The target is a retrotransposon Copia-like N-terminal domain-containing protein from rosids, and the stretch used here may be just one domain of it.

Target sequence: MGRIISLDGSNYHIWKGKMQDLLYVKELHVPVFEEKKPEDKTEDQWKLLHRQVCGLIRQWVDDNVRNHIENETDARSLWLKLEQM

The binder is a minibinder of 93 residues.

Starting design: SPAEIARRTEALARRGVRELRRFIRELAPRAAPYGDPDLDALLRHARKRLARLERMLREGTLPPGTVGYLYREAQGVMRAARRILAEVIAENQ

Predicted starting complex, target first:
Amino acid sequence: MGRIISLDGSNYHIWKGKMQDLLYVKELHVPVFEEKKPEDKTEDQWKLLHRQVCGLIRQWVDDNVRNHIENETDARSLWLKLEQM
Amino acid sequence: SPAEIARRTEALARRGVRELRRFIRELAPRAAPYGDPDLDALLRHARKRLARLERMLREGTLPPGTVGYLYREAQGVMRAARRILAEVIAENQ
Repeated sequence: MGRIISLDGSNYHIWKGKMQDLLYVKELHVPVFEEKKPEDKTEDQWKLLHRQVCGLIRQWVDDNVRNHIENETDARSLWLKLEQM
Repeated sequence: SPAEIARRTEALARRGVRELRRFIRELAPRAAPYGDPDLDALLRHARKRLARLERMLREGTLPPGTVGYLYREAQGVMRAARRILAEVIAENQ
């Protein structure tokens, strides 16, 4: 909790590292780092996981950043979009 | 060649096992005094991956894609744990 800062456009590299670590802690990292669904998950489980990851990431960005990603439901697309910003 | 892929896949699985075993042996005692729930979770995740790789090696079932995926998973877990441990140590200086 206290390790994460909100992404504000000036702190991406620090935010990225801390967010990656949190994703591994919570086992929510797979949709960010893997393009293909793991064989041990159903399509419905995979879609839910993507939405859960997107929801978590949106909690840790400033309002200005959130406006650009509020409709993303694909975690990898959301992650790559933040990287491009 | 299929034989070369199988050889590389087994080597990767065995490397993953060695790295996870060393990681758990060295990191768990360093993490224990802090009682940090994130470190505890990452150690559990590492032990889970280790057990799965050990089972695959024991059974001789080593799909290259699955072994590669598990190796990347292990690397990510270990990296996150090392970074969080460093943060916890710095916070307690």

Every structure here is a computed model, and each verdict comes from computed predictions about the interface, not from measured binding.

## Gly65 to arginine

Is the G65R variant predicted to be the better binder here? Yes, it is predicted to be better than the starting design, so it becomes the best design so far. Residue 65 sits at the beginning of the binder's third helix, and as glycine it has no steady contact with the target. What does arginine find there? Its long side chain lies against the target's Lys36 and Glu39 and hydrogen-bonds to the backbone of the target's Lys37. The gain probably comes from reach: glycine has no side chain to offer, and arginine has a long, polar one.

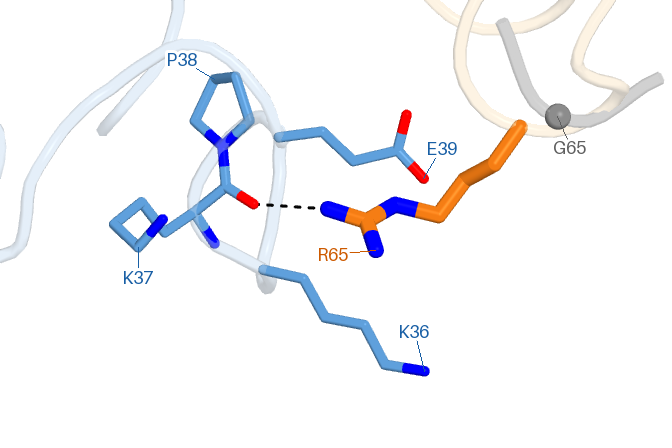
G65R, with the old side chain in gray, the new one in orange and the target's Lys36, Lys37, Pro38 and Glu39 in blue. Throughout, dashed lines are the polar contacts of just the one model drawn; some don't hold up in repeat predictions, and the text doesn't count them.

## Arg83 to lysine

Would R83K hurt how this binder sticks to the target? Yes, it's predicted to hurt, and the best design so far stays as it was. That may surprise you, because the positive charge is kept. Arg83, in helix 3, forms a salt bridge with the target's Asp21. Lys83 forms one too, and adds a hydrogen bond to the backbone of the target's Gly17. The one loss is elsewhere, where the binder's Glu73 no longer rests against the target's His29. These contacts don't clearly explain the decline. The lesson is modest: the same charge does not make lysine an equal substitute for arginine here.

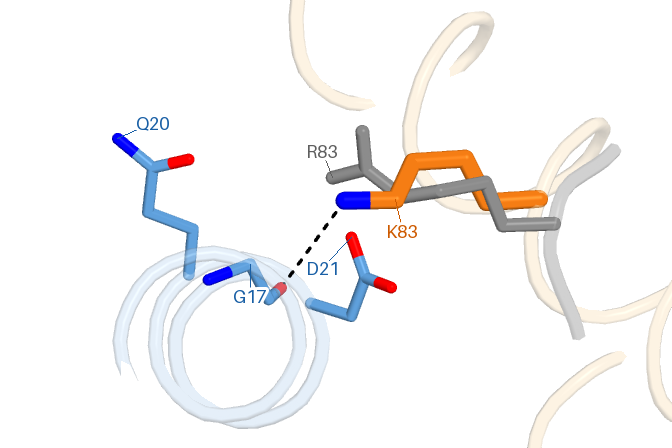
R83K beside the target's Gly17, Gln20 and Asp21.

## Arg79 to tyrosine

How does R79Y change affinity for the target? It probably lowers it, so this mutation is not carried forward. Residue 79 is also in helix 3, but neither the arginine nor the tyrosine holds a steady contact with the target. The only recorded gain is at a distance, where the binder's Tyr69 now touches the target's Val30. So why the decline? The contacts don't say. It's a useful reminder that a position without a clear partner is not automatically free to change.

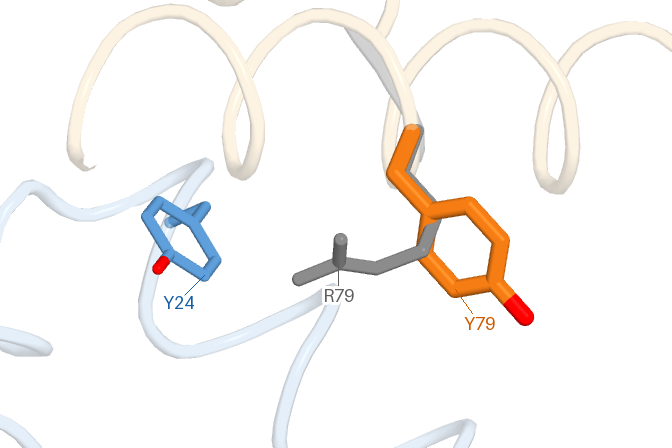
R79Y, shown with the target's Tyr24.

## Arg65 to isoleucine, Tyr69 to serine

Suppose I'm tempted to drop R65I/Y69S from the panel. Would that mean missing a better binder? No, it is predicted to bind about the same, and the best design so far stands. Yet look at how much contact goes. Ile65 has no steady partner, where Arg65 touched Lys36 and Glu39 and hydrogen-bonded to the backbone of Lys37. Ser69 keeps only a faint touch on the target's Glu34, where Tyr69 lay against Glu34 and Pro38. Two neighboring links also vanish: the binder's Arg52 with Asp40, and its Thr66 with Glu39. The contacts would suggest a loss, and they don't explain why none is predicted. With two mutations together, one may also be masking the other.

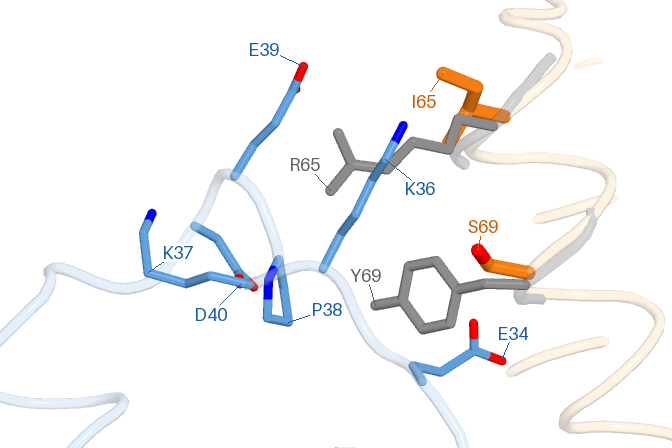
R65I and Y69S near the target's Glu34, Lys36, Lys37, Pro38, Glu39 and Asp40.

## Lys48 to proline, Tyr69 to aspartate

Classify the K48P/Y69D variant as affinity-enhancing, affinity-reducing, or neutral toward the target. It is predicted to be affinity-reducing, and it is set aside. Lys48, in helix 2, had only a slight contact with the target's Glu27, and Pro48 has none. At 69, in helix 3, the tyrosine's contact with Glu34 and Pro38 gives way to an aspartate close to Glu34. The binder's links from Arg52 to Asp40, from Arg65 to the Lys37 backbone and from Thr66 to Glu39 disappear as well. Repulsion between Asp69 and Glu34, both negative, is a likely contributor. Still, proline can disturb a helix, so the blame can't be divided between the two.

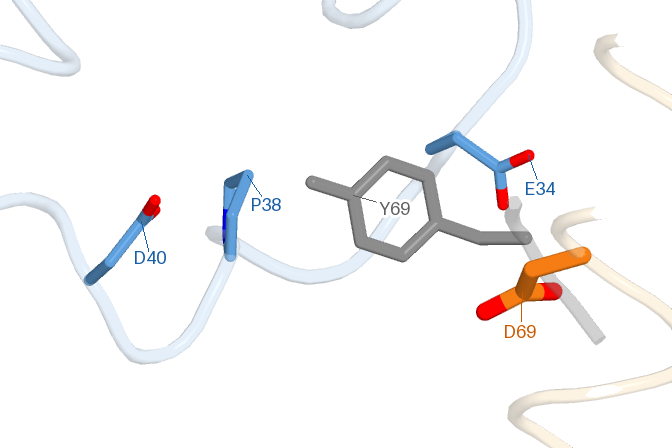
Y69D near the target's Glu34, Pro38 and Asp40.

## Ala41 to isoleucine, Ile84 to leucine

Is the A41I/I84L variant predicted to be the better binder here? No, it is predicted to be far worse, and the best design so far is kept. Ala41 is in helix 2, where it grazes the target's Val25; Ile41 makes fuller contact with it. Ile84, in helix 3, rests on the target's Asp21, while Leu84 shifts to Arg3. What is lost along the way? The binder's Asp38 and Glu87 both give up their salt bridges with Arg3, and Arg52 gives up its own with Asp40. Losing those charge pairs probably matters more than the extra greasy contact at Val25, though neither mutation can be blamed alone.

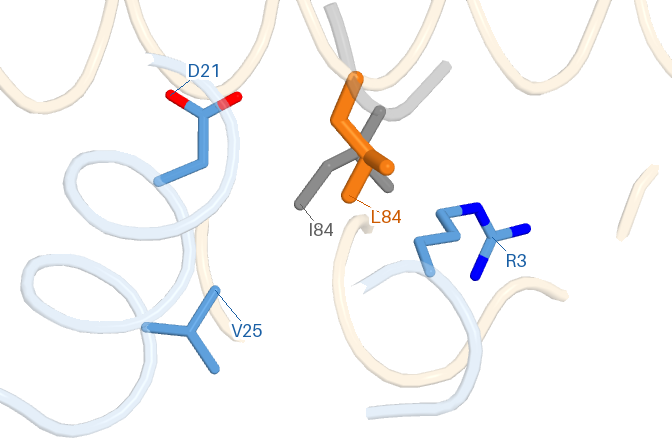
I84L near the target's Arg3, Asp21 and Val25.

## Arg72 to alanine

Would R72A hurt how this binder sticks to the target? Yes, it's predicted to hurt, so Arg72 stays. This residue, in helix 3, forms a salt bridge with the target's Glu34. Alanine is short and uncharged, and it touches nothing on the target. The surroundings loosen too, as the binder's Arg52, Arg65 and Thr66 lose their polar links to Asp40, the Lys37 backbone and Glu39. The simplest reading is that Glu34 wants a positive partner and alanine can't be one.

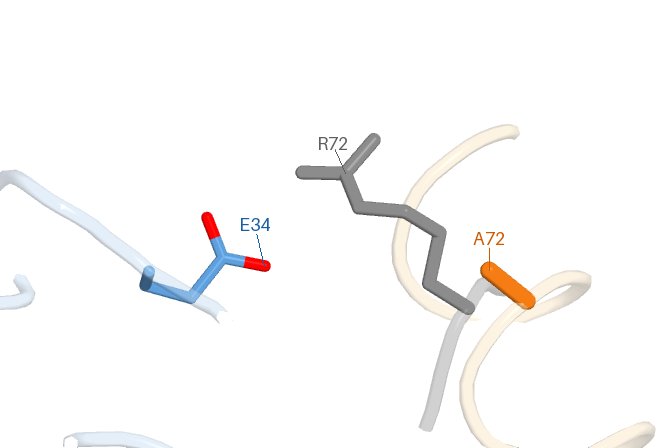
R72A beside the target's Glu34.

## Pro2 to aspartate

How does P2D change affinity for the target? It probably leaves it unchanged, and the best design so far is not replaced. Residue 2 is at the very start of the binder's first helix. Does it meet the target? Not steadily, either as proline or as aspartate, and no other contact is recorded as changing. The result is what you would expect from a residue away from the interface.

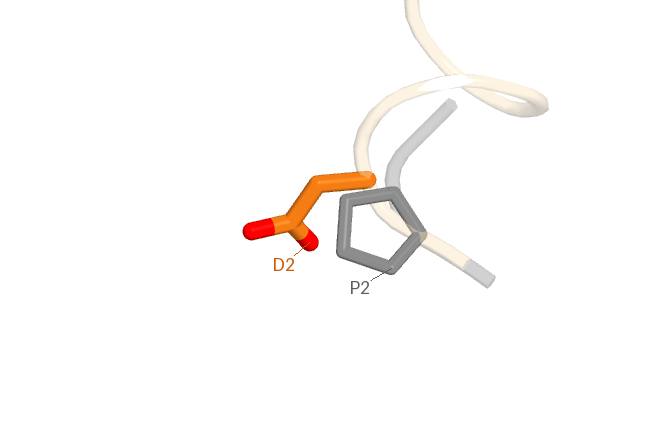
P2D, with no target residue close enough to be drawn.

## Asp36 to valine

I'm tempted to drop D36V from the panel. Would that mean missing a better binder? No, drop it; binding is predicted to decline, and by a large margin. Asp36 lies in the loop just before helix 2, where it forms a salt bridge with the target's Arg3. Val36 has no steady contact at all. The binder's Asp38 loses its own salt bridge with Arg3, Arg65 loses its hydrogen bond to the Lys37 backbone, and Glu73 moves off His29. Valine carries no charge, so it can't answer Arg3 as aspartate does, and that is the likely root of the loss.

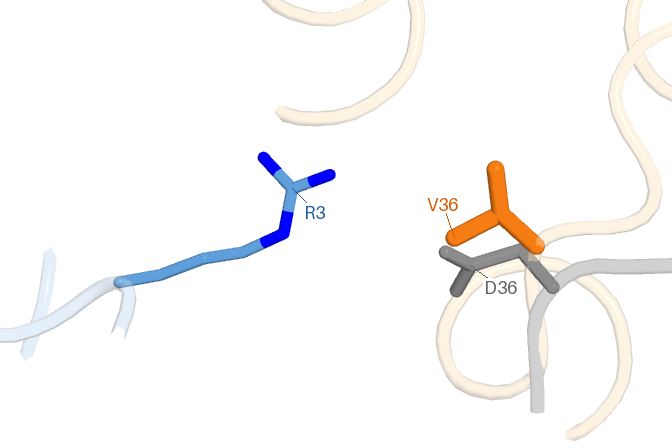
D36V facing the target's Arg3.

## Val77 to tyrosine

Classify the V77Y variant as affinity-enhancing, affinity-reducing, or neutral toward the target. It is predicted to be affinity-enhancing, and it becomes the new best design so far. Val77, in helix 3, only grazes the target's Tyr24. Tyr77 lies against both Tyr24 and His29, and also hydrogen-bonds to Glu27. The binder's Glu73 loses its packing against His29 in exchange. The larger side chain probably helps by covering more of the target, but how much the ring or the hydrogen bond contributes can't be read from this one variant.

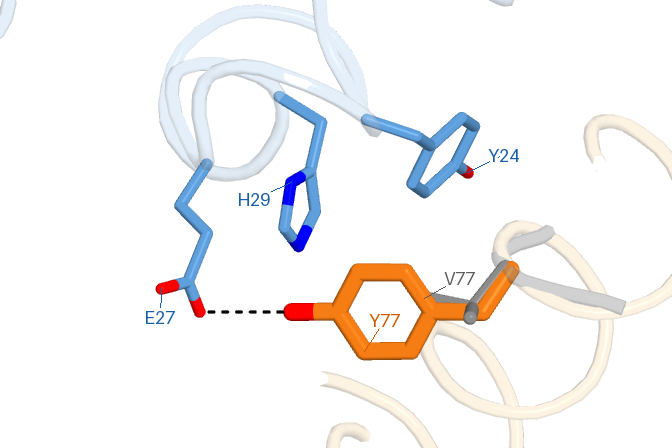
V77Y among the target's Tyr24, Glu27 and His29.

## Arg65 to aspartate

Is the R65D variant predicted to be the better binder here? No, it is predicted to be comparable, so Arg65 remains. This reverses the charge, so why is there no clear penalty? In the best design so far, Arg65 touches Lys36, pairs with Glu39 and hydrogen-bonds to the Lys37 backbone. Asp65 pairs with Lys36 instead, but now sits close to the like-charged Glu39. The target offers both charges here, so either kind of side chain can probably find a partner. Elsewhere, the binder's Glu73 regains contact with His29.

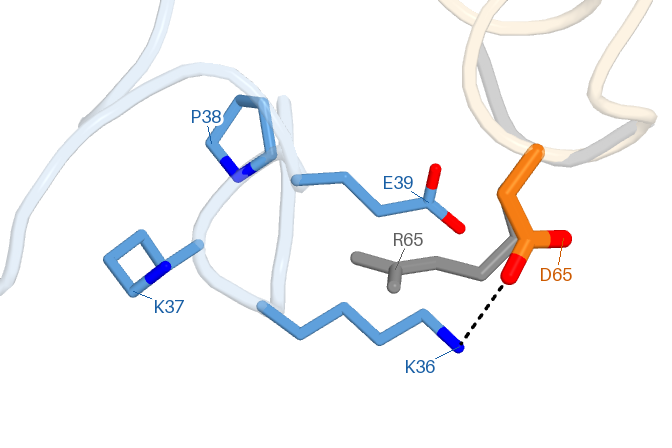
R65D near the target's Lys36, Lys37, Pro38 and Glu39.

## Tyr77 to phenylalanine, Glu87 to tyrosine

Would Y77F/E87Y hurt how this binder sticks to the target? No, there is likely no real effect, and the best design so far is unchanged. Phe77 keeps the contact with Tyr24 and His29 but loses the hydrogen bond to Glu27. Farther along helix 3, Glu87 had salt bridges with the target's Arg3 and Lys18, and sat uneasily near the like-charged Asp21. Tyr87 simply lies against Arg3. The binder's Asp38 also gains contact with Met1, while Tyr69 trades its contact with Glu34 for a hydrogen bond to Asp40. Gains and losses may be offsetting each other, so neither mutation can be called harmless by itself.

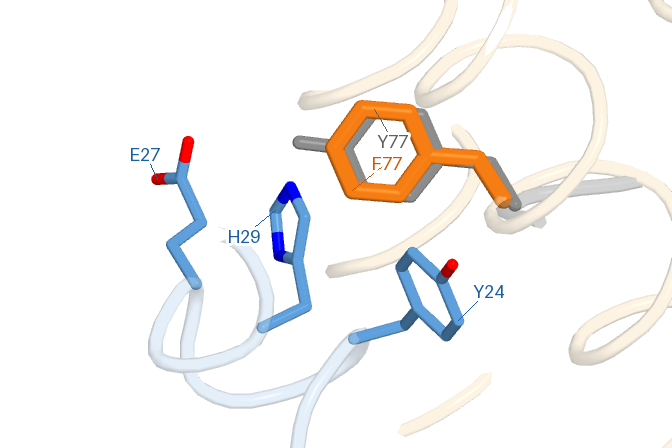
Y77F near the target's Tyr24, Glu27 and His29.

## Lys48 to alanine, Tyr77 to isoleucine

How does K48A/Y77I change affinity for the target? It probably leaves it unchanged, so neither mutation is adopted. Lys48 only grazed Glu27, and Ala48 doesn't reach the target. Ile77 gives up most of what Tyr77 had, keeping a faint touch on Tyr24 and losing both His29 and the hydrogen bond to Glu27. The binder's Glu73 does regain contact with His29, which may compensate in part. Does this fit with the gain from valine to tyrosine? Only loosely. It warns us against calling the aromatic ring essential, though the paired change at 48 blurs the comparison.

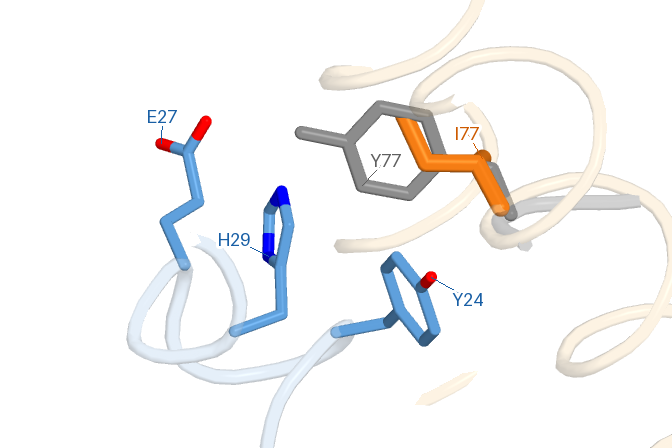
Y77I near the target's Tyr24, Glu27 and His29.

## Asp38 to glutamate

I'm tempted to drop D38E from the panel. Would that mean missing a better binder? No, it is predicted to bind about the same, and Asp38 stays. This residue opens helix 2, forming a salt bridge with the target's Arg3 and touching Val25. Glu38 does both, and adds a hydrogen bond to the backbone of Met1. The two side chains carry the same negative charge and differ by one carbon, which probably explains why so little changes. The extra hydrogen bond brings no clear benefit.

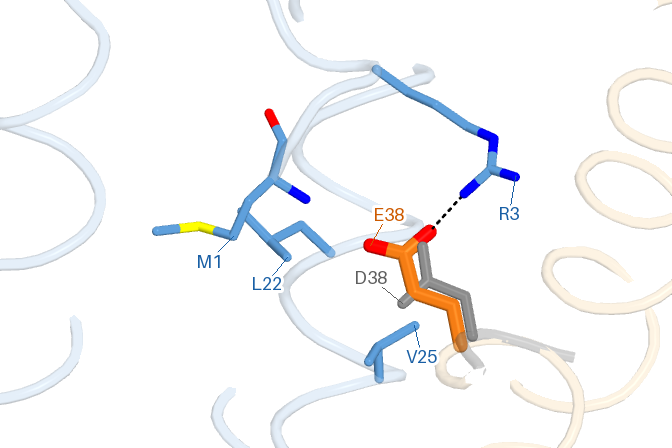
D38E near the target's Met1, Arg3, Leu22 and Val25.

## His45 to valine

Classify the H45V variant as affinity-enhancing, affinity-reducing, or neutral toward the target. It is predicted to be affinity-reducing, and His45 is kept. In helix 2, His45 hydrogen-bonds to the backbone of Val25 and to Glu27, and touches both residues. Val45 keeps only the contact with Glu27. The binder's Tyr77 also loses its hydrogen bond to Glu27, while its Glu91 gains a salt bridge with Arg3. That gain does not rescue the variant. Valine's side chain can't hydrogen-bond, and that is the likeliest reason for the decline.

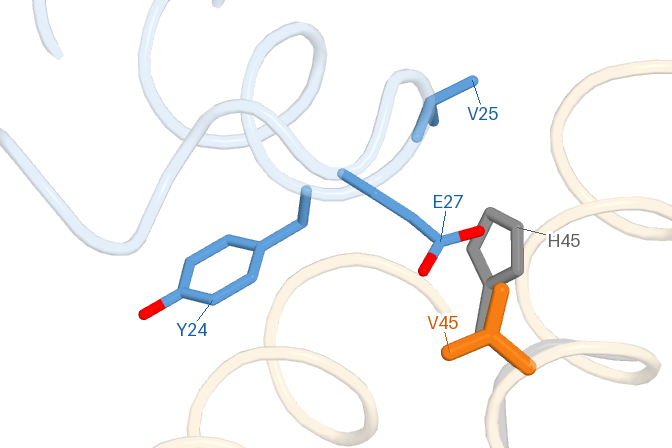
H45V near the target's Tyr24, Val25 and Glu27.

## Ile84 to phenylalanine

Is the I84F variant predicted to be the better binder here? No, it is predicted to be worse, and Ile84 remains. On contacts alone, you might have guessed otherwise. Ile84 touches Asp21, and Phe84 touches both Asp21 and Val25. The binder's Glu73 regains His29, and its Glu87 is no longer crowding the like-charged Asp21. The listed contacts therefore don't account for the decline. Perhaps the bulkier ring fits poorly in this part of helix 3, but that is only an inference.

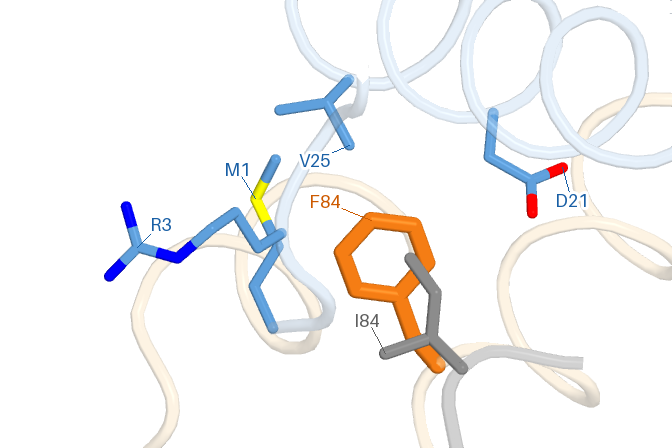
I84F near the target's Met1, Arg3, Asp21 and Val25.

## Glu91 to glutamine

Would E91Q hurt how this binder sticks to the target? No, there is likely no real effect, and the best design so far stands. Glu91 is near the end of helix 3 and makes only a slight contact with the target's Arg3. Gln91 is similar in size but uncharged, and has no steady contact. Shouldn't losing a negative charge near an arginine matter? Probably not much when the original contact is so weak.

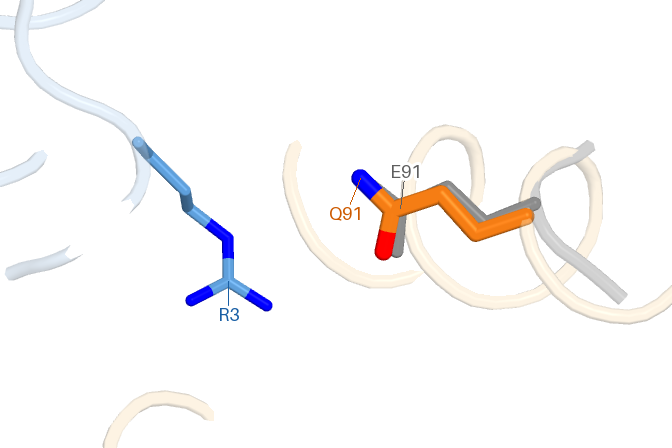
E91Q near the target's Arg3.

## Glu73 to phenylalanine, Arg79 to glutamine

How does E73F/R79Q change affinity for the target? It probably lowers it, so both original residues stay. Glu73, in helix 3, hydrogen-bonds to His29 but sits close to the like-charged Glu27. Phe73 touches His29, Val30 and Glu34, which is more surface but no hydrogen bond. Arg79 had a faint contact with Tyr24, and Gln79 has none. The binder's Arg65 also loses its contact with Glu39, while Glu91 gains a salt bridge with Arg3. Losing the polar link to His29 may be part of the problem, but the change at 79 could contribute too.

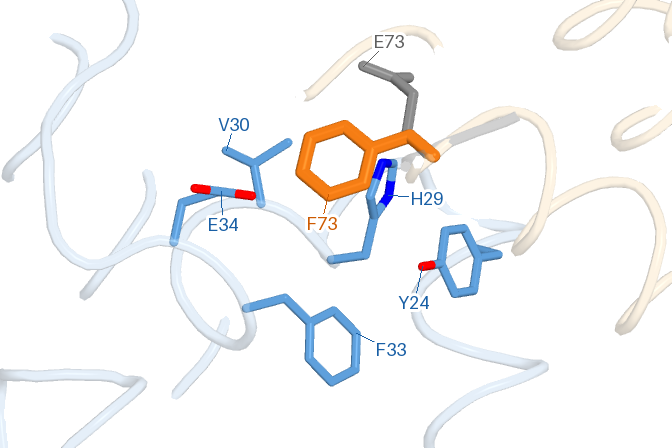
E73F near the target's Tyr24, His29, Val30, Phe33 and Glu34.

## Tyr69 to arginine, Glu73 to serine

I'm tempted to drop Y69R/E73S from the panel. Would that mean missing a better binder? Yes, keep it; it is predicted to bind better, and it becomes the best design so far. Arg69 touches the same two target residues as Tyr69 did, Glu34 and Pro38. Ser73 keeps the hydrogen bond to His29, adds direct contact with it, and no longer places a negative charge near Glu27. One small cost appears, as the binder's Arg65 now sits close to the like-charged Lys36. The likely theme is better charge matching against the target's glutamates, but the two mutations come together and the credit can't be split.

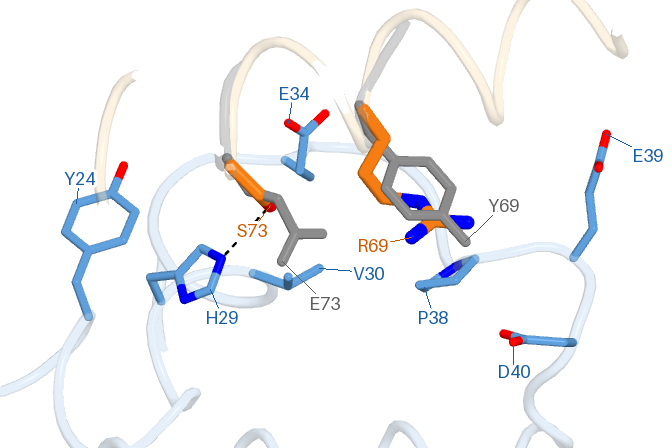
Y69R and E73S near the target's Tyr24, His29, Val30, Glu34, Pro38, Glu39 and Asp40.

This last variant is the overall best, predicted to be far better than the starting design. It carries G65R, V77Y, Y69R and E73S.

Final design: SPAEIARRTEALARRGVRELRRFIRELAPRAAPYGDPDLDALLRHARKRLARLERMLREGTLPPRTVGRLYRSAQGYMRAARRILAEVIAENQ

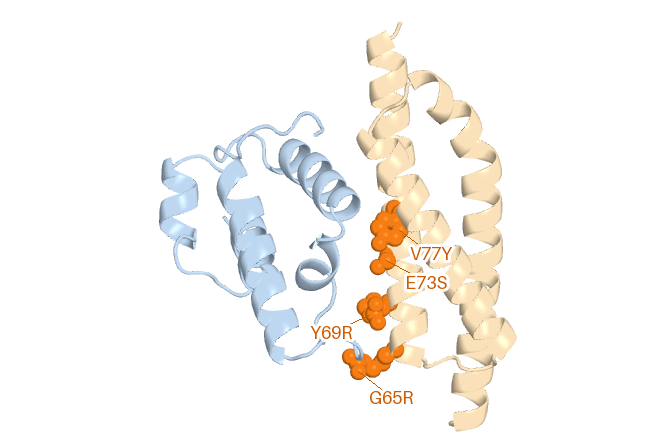
The whole final complex, with the target in pale blue, the binder in pale orange and the side chains that differ from the start as orange spheres.

## What this target wants from a binder

So what do the predictions favor? First, positive side chains facing the target's acidic residues. Arg72 opposite Glu34 and Arg83 opposite Asp21 are both worth keeping: alanine at 72 and even lysine at 83 are predicted to be worse. Arginine at 69 fits the same pattern, though it was only tested together with E73S. Aspartate at 69 appears in a weaker variant, but alongside a proline at 48.

Second, a histidine at 45, which can hydrogen-bond to the Val25 backbone and Glu27. Valine there is predicted to cost affinity.

Third, a negative charge in the loop at 36. Replacing it with valine brings a large predicted loss. Position 38 accepts aspartate or glutamate. One caution is that the final model no longer shows either residue paired with Arg3, so that contact may be less steady than the earlier variants suggest.

Fourth, a side chain at 65 rather than bare glycine. Arginine helps, yet aspartate is comparable, and so is isoleucine when paired with Y69S. At 77, tyrosine improves on valine, while phenylalanine and isoleucine hold level in paired variants, so a larger side chain looks useful but the ring is not proven necessary. At 73, a small polar serine suits His29 better than a bulky phenylalanine seems to, with the doubt that both came with partners.

What should be avoided? Extra bulk at 84, negative charge facing Glu34, and the assumption that more contact means better binding. Positions 2 and 91 look tolerant of the single changes tried, while 79 does not, even though its contacts never show why.